The binder covers a patch of a peptidase M15C domain-containing protein made of a short helical stretch, neighbouring strands and several loops. All structures and outcomes here are computed, so every effect on binding is a prediction rather than a measurement.

Target sequence: MVGSTDCIHKYGEPIPAMERKWLRLWDVPEAINKELPVIPNKIYCNRDLIAPLENAFWNIISNCLQEEIKTWDGCFNIRLKRGGKTWSLHSWAIAIDINAAWNGLGKEPQMSKELVKCFTDAGFDWGGTWTRKDGMHFQLKQI

Starting binder: MKTKYEKFYELVKEEKDIEKIAKEFEKIFFSLIENGEDPEDFYAKSGNQVIKNMTEDEAFEFFKYRTEIYYEYLKKQ

A model of the two together, with the target as the first chain:
């Protein structure tokens, strides 16, 4: 699983220089926005996230799971993990949160297996399987 | 009842000056801390709506300010 040490190695410390080099303001394809209106028209994210996330969105559309995405809750957020001393992987914008209201940290996830598969097939790891469950969280499996 | 990040968006949604947007963010962020409130939800969600009308350079500038404010917050911890 990708961790903060891997991200520091590839992307550097989570500072504005890292943002300038690796982050893009991605214009989400209109075809996706029409099918998934909860997804913002622009996402500020790591350039490595774009293709996998676009593929995950198409997987959702192809499987008719549009109604299962209730909220978009974020991507880029430089911060320490709650209750920890390590950087959140959101600090490198290689992670996203969805359906946060139903999937609080440490709580049993409320995500269908079919929706989760749309992300895992596209190259994401899901936080809902972790010892400290984070059911809203998906992150790149490899960088 | 609007959340802090919804009030922030309503306050700045017509503003084009990124530095002014960042200063409104800073006011709210440190006001939460001064009042003994947890700023993390506001911090995390402050960017979600404001970037809708930004260019990439504008988004970089806003998030650079937000990042710098977070690092100042960490120094005070």
């Amino acid at each position: 699983m990708v961790g903060s040490t891997d991200c520091i190695h590839k992307y550097g410390e989570p500072i504005p220089a890292m943002e300038r080099k690796w982050l893009r303001l991605w214009d989400v394809p209109e075809a996706i926005n029409k099918e998934l209106p909860v997804i913002p028209n622009k996402i500020y994210c790591n350039r490595d996230l774009i293709a996998p996330l676009e593929n995950a969105f198409w997987n959702i559309i192809s499987n008719c799971l549009q109604e299962e995405i209730k909220t978009w809750d974020g991507c880029f957020n430089i911060r320490l993990k709650r209750g920890g001393k390590t950087w959140s992987l959101h600090s490198w914008a290689i992670a996203i949160d969805i359906n946060a209201a139903w999937n609080g940290l440490g709580k049993e996830p409320q995500m269908s297996k079919e929706l989760v598969k749309c992300f895992t097939d596209a190259g994401f790891d899901w936080g809902g399987t972790w010892t400290r469950k984070d059911g809203m969280h998906f992150q790149l499996k490899q960088i | 009842m609007k959340t802090k990040y919804e009030k922030f968006y309503e306050l700045v949604k017509e503003e084009k000056d990124i530095e002014k947007i960042a200063k409104e963010f800073e006011k709210i962020f440190f006001s939460l801390i001064e009042n003994g409130e947890d700023p993390e939800d506001f911090y995390a969600k402050s960017g979600n709506q404001v970037i809708k009308n930004m260019t990439e350079d504008e988004a970089f500038e806003f998030f650079k300010y937000r990042t710098e404010i977070y690092y100042e917050y960490l120094k005070k911890q």

The binder meets this patch with helix 3, helix 4 and the loop between them. Each candidate is compared with the parent sequence, the best design up to that point.

Q: In the binder, E40 (helix 3) forms a salt bridge with target R82, K52 (helix 3) grazes target N41 and K42, and E56 (helix 4) rests on target R24 and L25, hydrogen-bonding to the L25 backbone. What do E40Q, K52Y and E56V do to predicted binding?

A: It becomes far weaker, with no reliable pose. Two acidic partners for the target disappear together, and valine has no side-chain group for hydrogen bonding, but no single replacement can be blamed.

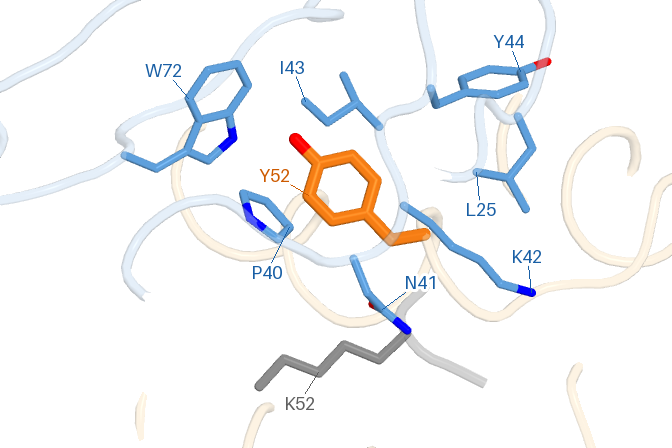
K52Y overlaid on the parent pose near target N41, K42 and Y44, with the old side chain gray, the new one orange and target residues blue. These views use one predicted model apiece and draw its polar contacts as dashes; the description keeps to bonds found in a majority of the models.

Q: Binder Y70 (helix 4) lies against target I78, R79 and W87 and hydrogen-bonds to the L80 backbone. Are Y70I and E40Y, at the R82 salt bridge, likely to reinforce the interaction?

A: No, they likely undermine it. Y40 leans on target R79 instead, and I70 touches only target I78. Losing the salt bridge and the tyrosine's reach probably outweighs small gains elsewhere.

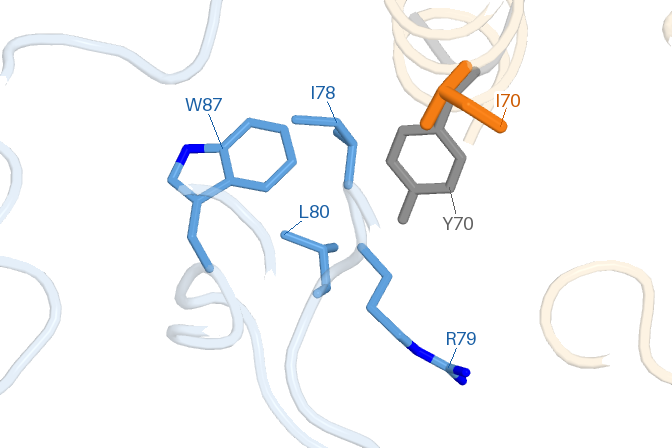
Y70I beside target I78, R79, L80 and W87.

Q: Could E56M and Y70R, at the binder's hydrogen bonds to the target L25 and L80 backbones, boost affinity?

A: No, they likely reduce it greatly, and no credible pose emerges. Methionine is a poor hydrogen-bond partner, and arginine may be repelled by target R79.

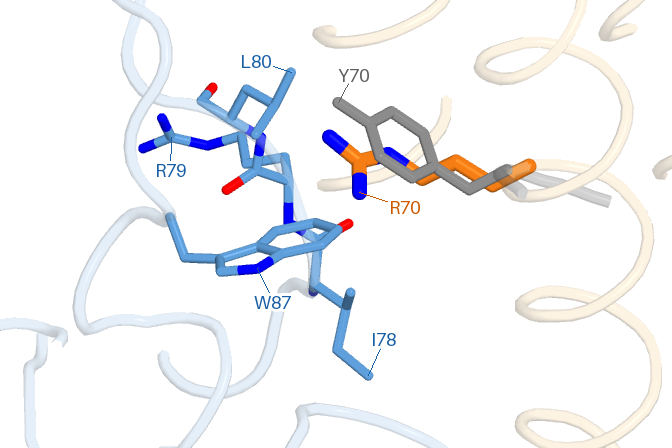
Y70R overlaid on the parent pose near target I78, R79, L80 and W87.

Q: The backbone of binder loop residue M54 bonds to target K42. On helix 4, D57 pairs with target R20 and R66 bonds to the target F76 backbone. How do M54K, D57F and R66Q alter recognition?

A: Predicted recognition worsens sharply, leaving the pose uncertain. Plausibly, phenylalanine forfeits the salt bridge while lysine brings positive charge near target K42.

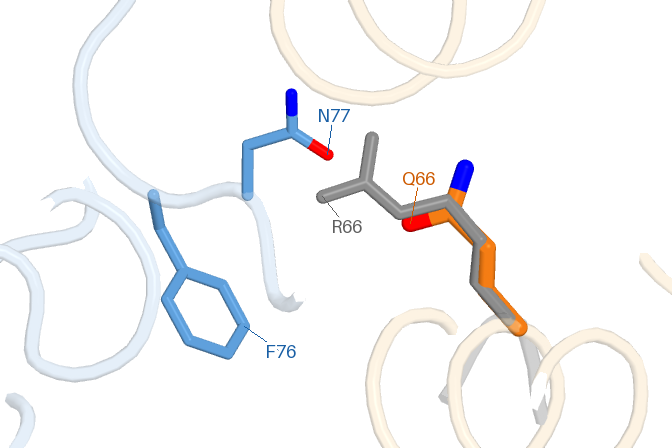
R66Q overlaid on the parent pose near target F76 and N77.

Q: Binder A44 (helix 3) just brushes target N77, and K64 (helix 4) rests on target P16. True or false: the A44Q, K64W candidate and the parent sequence bind about equally?

A: False; it is predicted to bind far worse. Q44 hydrogen-bonds to target N77 and R79, and W64 still meets P16, while binder T67 loses target P16 and E19. These contacts do not explain so large a drop.

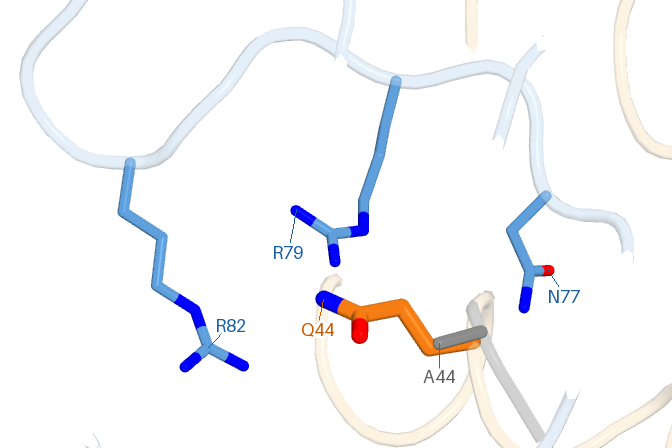
A44Q beside target N77, R79 and R82.

Q: What follows from D57E and R66A, at the binder's salt bridge to target R20 and its bond to the target F76 backbone?

A: Predicted binding is about unchanged, and the parent sequence stays. E57 keeps the salt bridge, while A66 makes no lasting contact. The R66 bond appears dispensable in this setting.

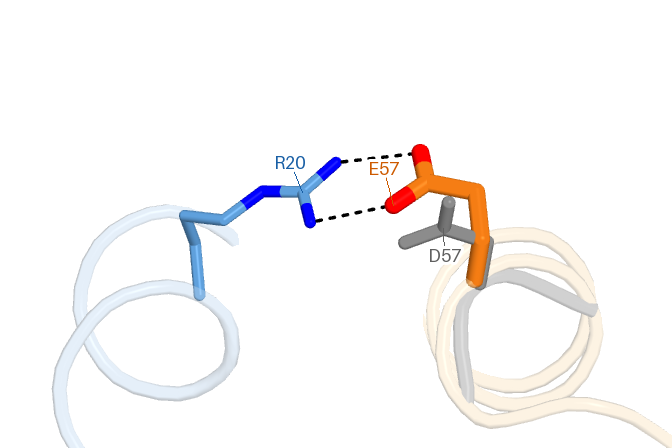
D57E beside target R20.

Q: On binder helix 3, A44 brushes target N77 and I51 grazes target L25, K42 and Y44. On helix 4, Y71 bonds to the target P14 backbone and touches I15 and W87. Are A44I, I51V and Y71F likely to reinforce the interaction?

A: Yes, likely so, and this candidate becomes the parent sequence. I44 sits against target N77 and R79, V51 against L25, and F71 against I15, I78 and W87. Binder R66 gains a bond to target N77. Better nonpolar packing may outweigh the hydrogen bonds lost by binder residues 67 and 71, though the credit is shared.

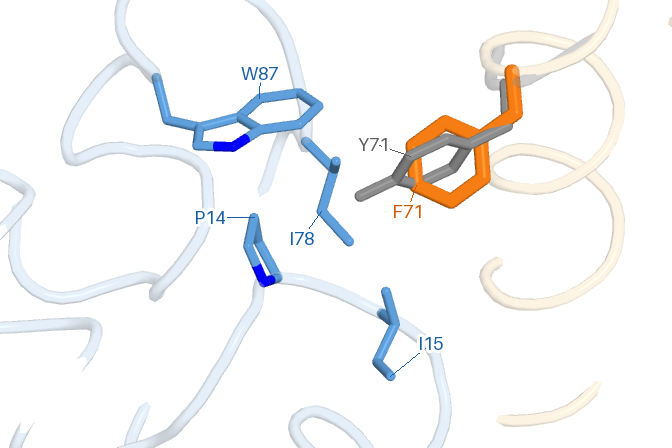
Y71F beside target P14, I15, I78 and W87.

Q: Binder E40 touches and pairs with target R82, while A59 (helix 4) contacts target Y44. Could E40L and A59I boost affinity?

A: Yes, they likely do, and both carry forward into a new parent sequence. L40 rests on target R82 without a salt bridge, and I59 spans target L25 and Y44. Filling that hydrophobic space may more than repay the lost charge pair.

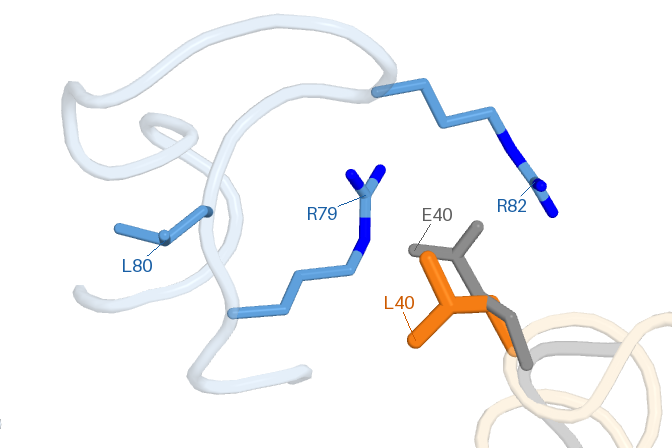
E40L beside target R79, L80 and R82.

Q: On binder helix 3, Y43 lies on target N77 and I78, bonding to the I78 backbone, and N48 skims target D73 and G74. I59 covers target L25 and Y44. How do Y43I, N48E and I59A alter recognition?

A: It is predicted to worsen greatly. The pose shifts, and none of the new residues holds a steady contact. Smaller side chains probably weaken both packing sites, and E48 may be repelled by target D73.

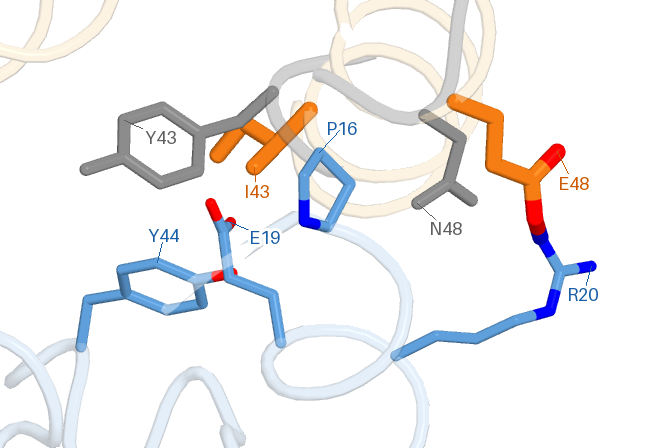
Y43I and N48E, with the old binder overlaid on the new pose and target P16, E19, R20 and Y44 drawn.

Q: Binder Y43 holds target N77 and I78, I44 touches target N77, and loop residue T55 grazes target L25. True or false: Y43L, I44D and T55Y leave binding about equal?

A: False; predicted binding is worse. L43 moves to target R79, D44 bonds to N77 and pairs with R79, and Y55 finds no steady partner. The new polar contacts apparently cannot replace the tyrosine's hold on target I78.

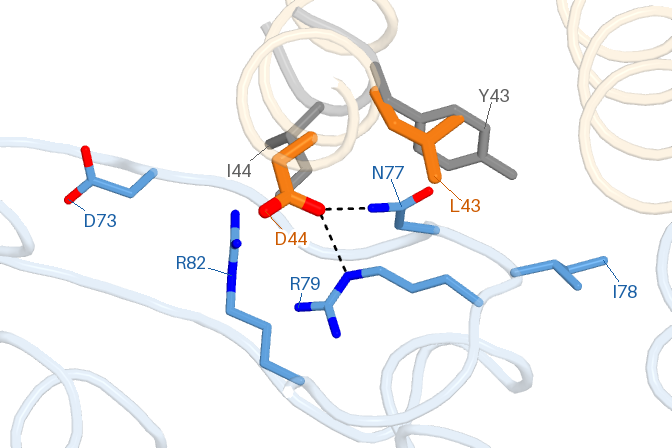
I44D and Y43L near target N77, I78 and R79.

Q: Binder T55 grazes target L25, F60 (helix 4) lies across target P16, E19 and R20, and R66 engages target F76 and N77. What consequence do T55V, F60Y and R66L have?

A: Predicted binding becomes far weaker, without a dependable pose. The added hydroxyl may fit poorly at position 60, and leucine cannot make arginine's hydrogen bonds.

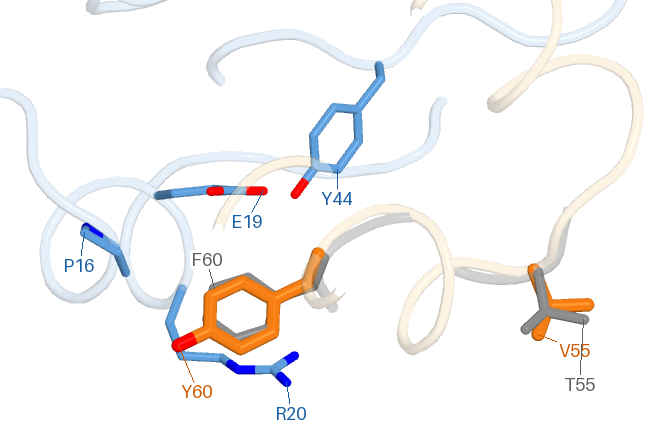
F60Y and T55V overlaid on the parent pose near target P16, E19, R20 and Y44.

Q: Binder Y43 and I44 meet the target loop around N77, and E56 bonds to the target L25 backbone. Are Y43K, I44V and E56K likely to reinforce the interaction?

A: No, they likely undermine it severely, and the pose is unresolved. The lysines may give up both backbone bonds while adding positive charge near target R79 and R24.

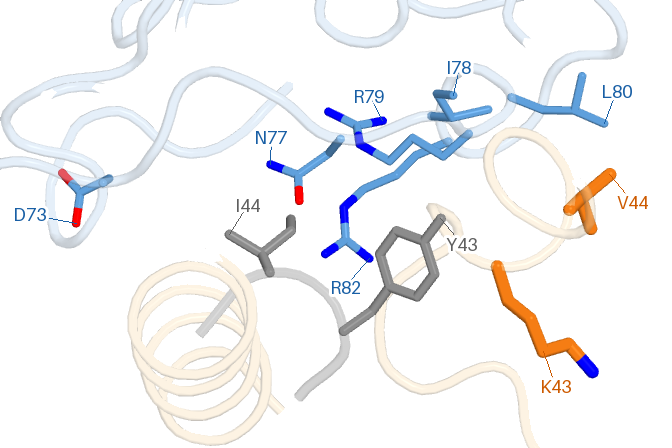
Y43K and I44V overlaid on the parent pose near target N77, I78 and R79.

Q: Binder F60 and K64 both touch target P16, with F60 also covering E19 and R20. Could F60D and K64M boost affinity?

A: No, they likely reduce it drastically, leaving no trustworthy pose. Aspartate probably strips away the ring's packing and puts negative charge beside target E19.

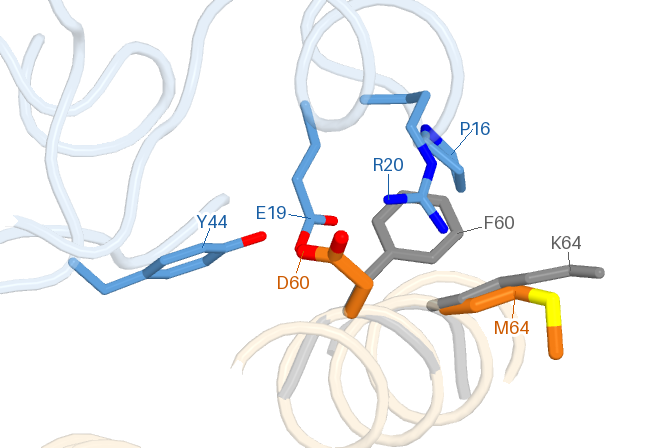
F60D and K64M overlaid on the parent pose near target P16, E19 and R20.

Q: Binder I44 touches target N77, D57 pairs with target R20, and R66 engages target F76 and N77. How do I44A, D57E and R66Q alter recognition?

A: Predicted recognition worsens. E57 keeps its salt bridge, but A44 only brushes target N77 and Q66 has no stable contact. Since D57E with R66A is tolerated in the starting design, the likelier cost is the packing and bonding around N77 gained since then.

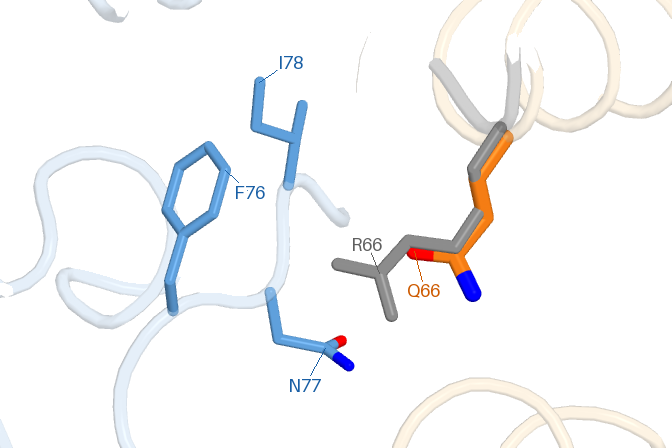
R66Q beside target F76, N77 and I78.

Q: Binder L40 rests on target R82, I44 on target N77, and E56 bonds to the target L25 backbone. True or false: L40M, I44R and E56S leave binding about equal?

A: False; it is predicted to be far worse. M40 loses contact, R44 turns to target D73 and A100, and S56 touches L25 without the bond. Binder Y43 also releases target I78, and binder R66 comes close to the like-charged target R79, suggesting a disrupted fit along that loop.

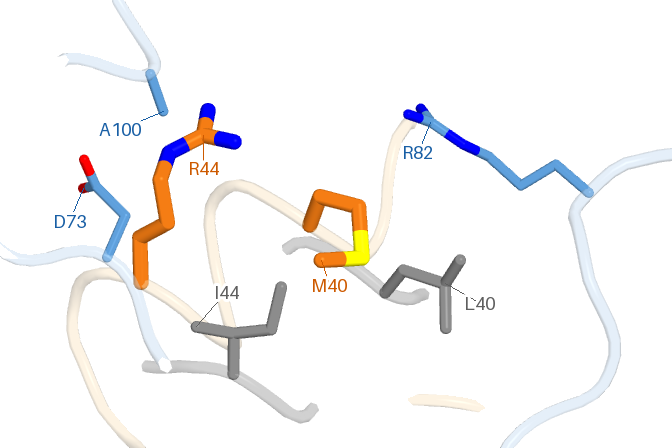
I44R and L40M near target D73, R82 and A100, with the old binder overlaid on the new pose.

Q: Binder I59 covers target L25 and Y44, F60 covers target P16, E19 and R20, and Y70 lies on target I78 and R79, bonding to the L80 backbone. What do I59F, F60D and Y70F do to binding?

A: Predicted binding becomes far weaker, with no convincing pose. F60D is again a suspect, but F59 may crowd its site and F70 lacks the hydrogen-bonding hydroxyl.

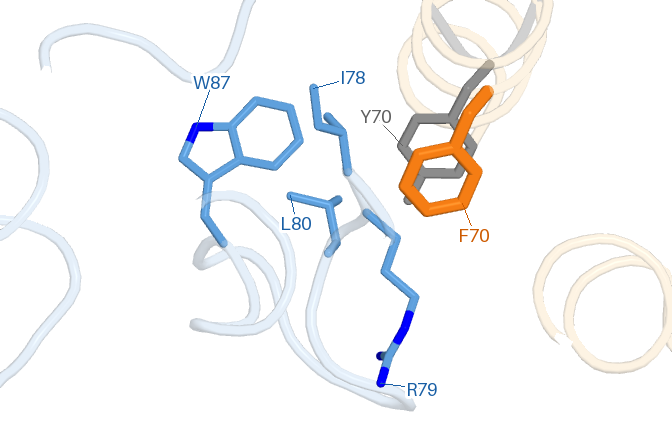
Y70F overlaid on the parent pose near target I78, R79, L80 and W87.

The best design overall carries E40L, A44I, I51V, A59I and Y71F. It is predicted to bind better than the start, with a confidently modelled interface.

Final binder: MKTKYEKFYELVKEEKDIEKIAKEFEKIFFSLIENGEDPLDFYIKSGNQVVKNMTEDEIFEFFKYRTEIYFEYLKKQ

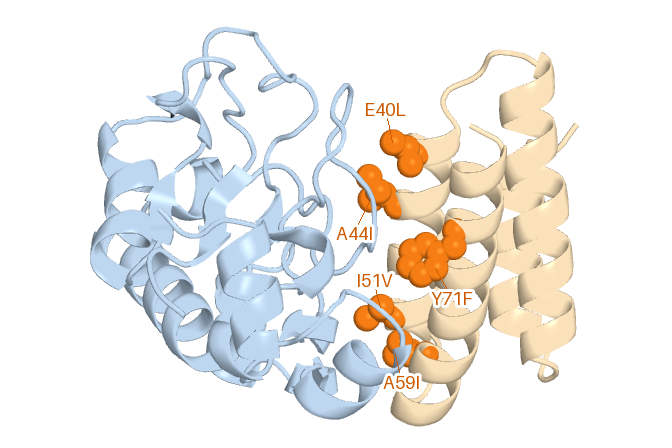
The final complex, with the target pale blue, the binder pale orange and side chains that differ from the start as orange spheres.

The predictions favor nonpolar packing around retained backbone hydrogen bonds. Binder V51, I59 and F63 cover the target strands at L25 and Y44, F60 lies on the helix at P16, and F71 meets I15, I78 and W87. Binder L40 and I44 add aliphatic contact with target R82 and N77. Binder Y43, E56 and Y70 bond to the target backbone at I78, L25 and L80, and either acid at binder position 57 can pair with target R20. Binder R66 seems more useful once it also reaches target N77.

The predictions disfavor replacing binder Y43, E56, F60 or Y70, putting polar or charged side chains at binder position 44, and adding positive charge near the target's arginines. Because every candidate combines replacements, these preferences for single positions remain inferences.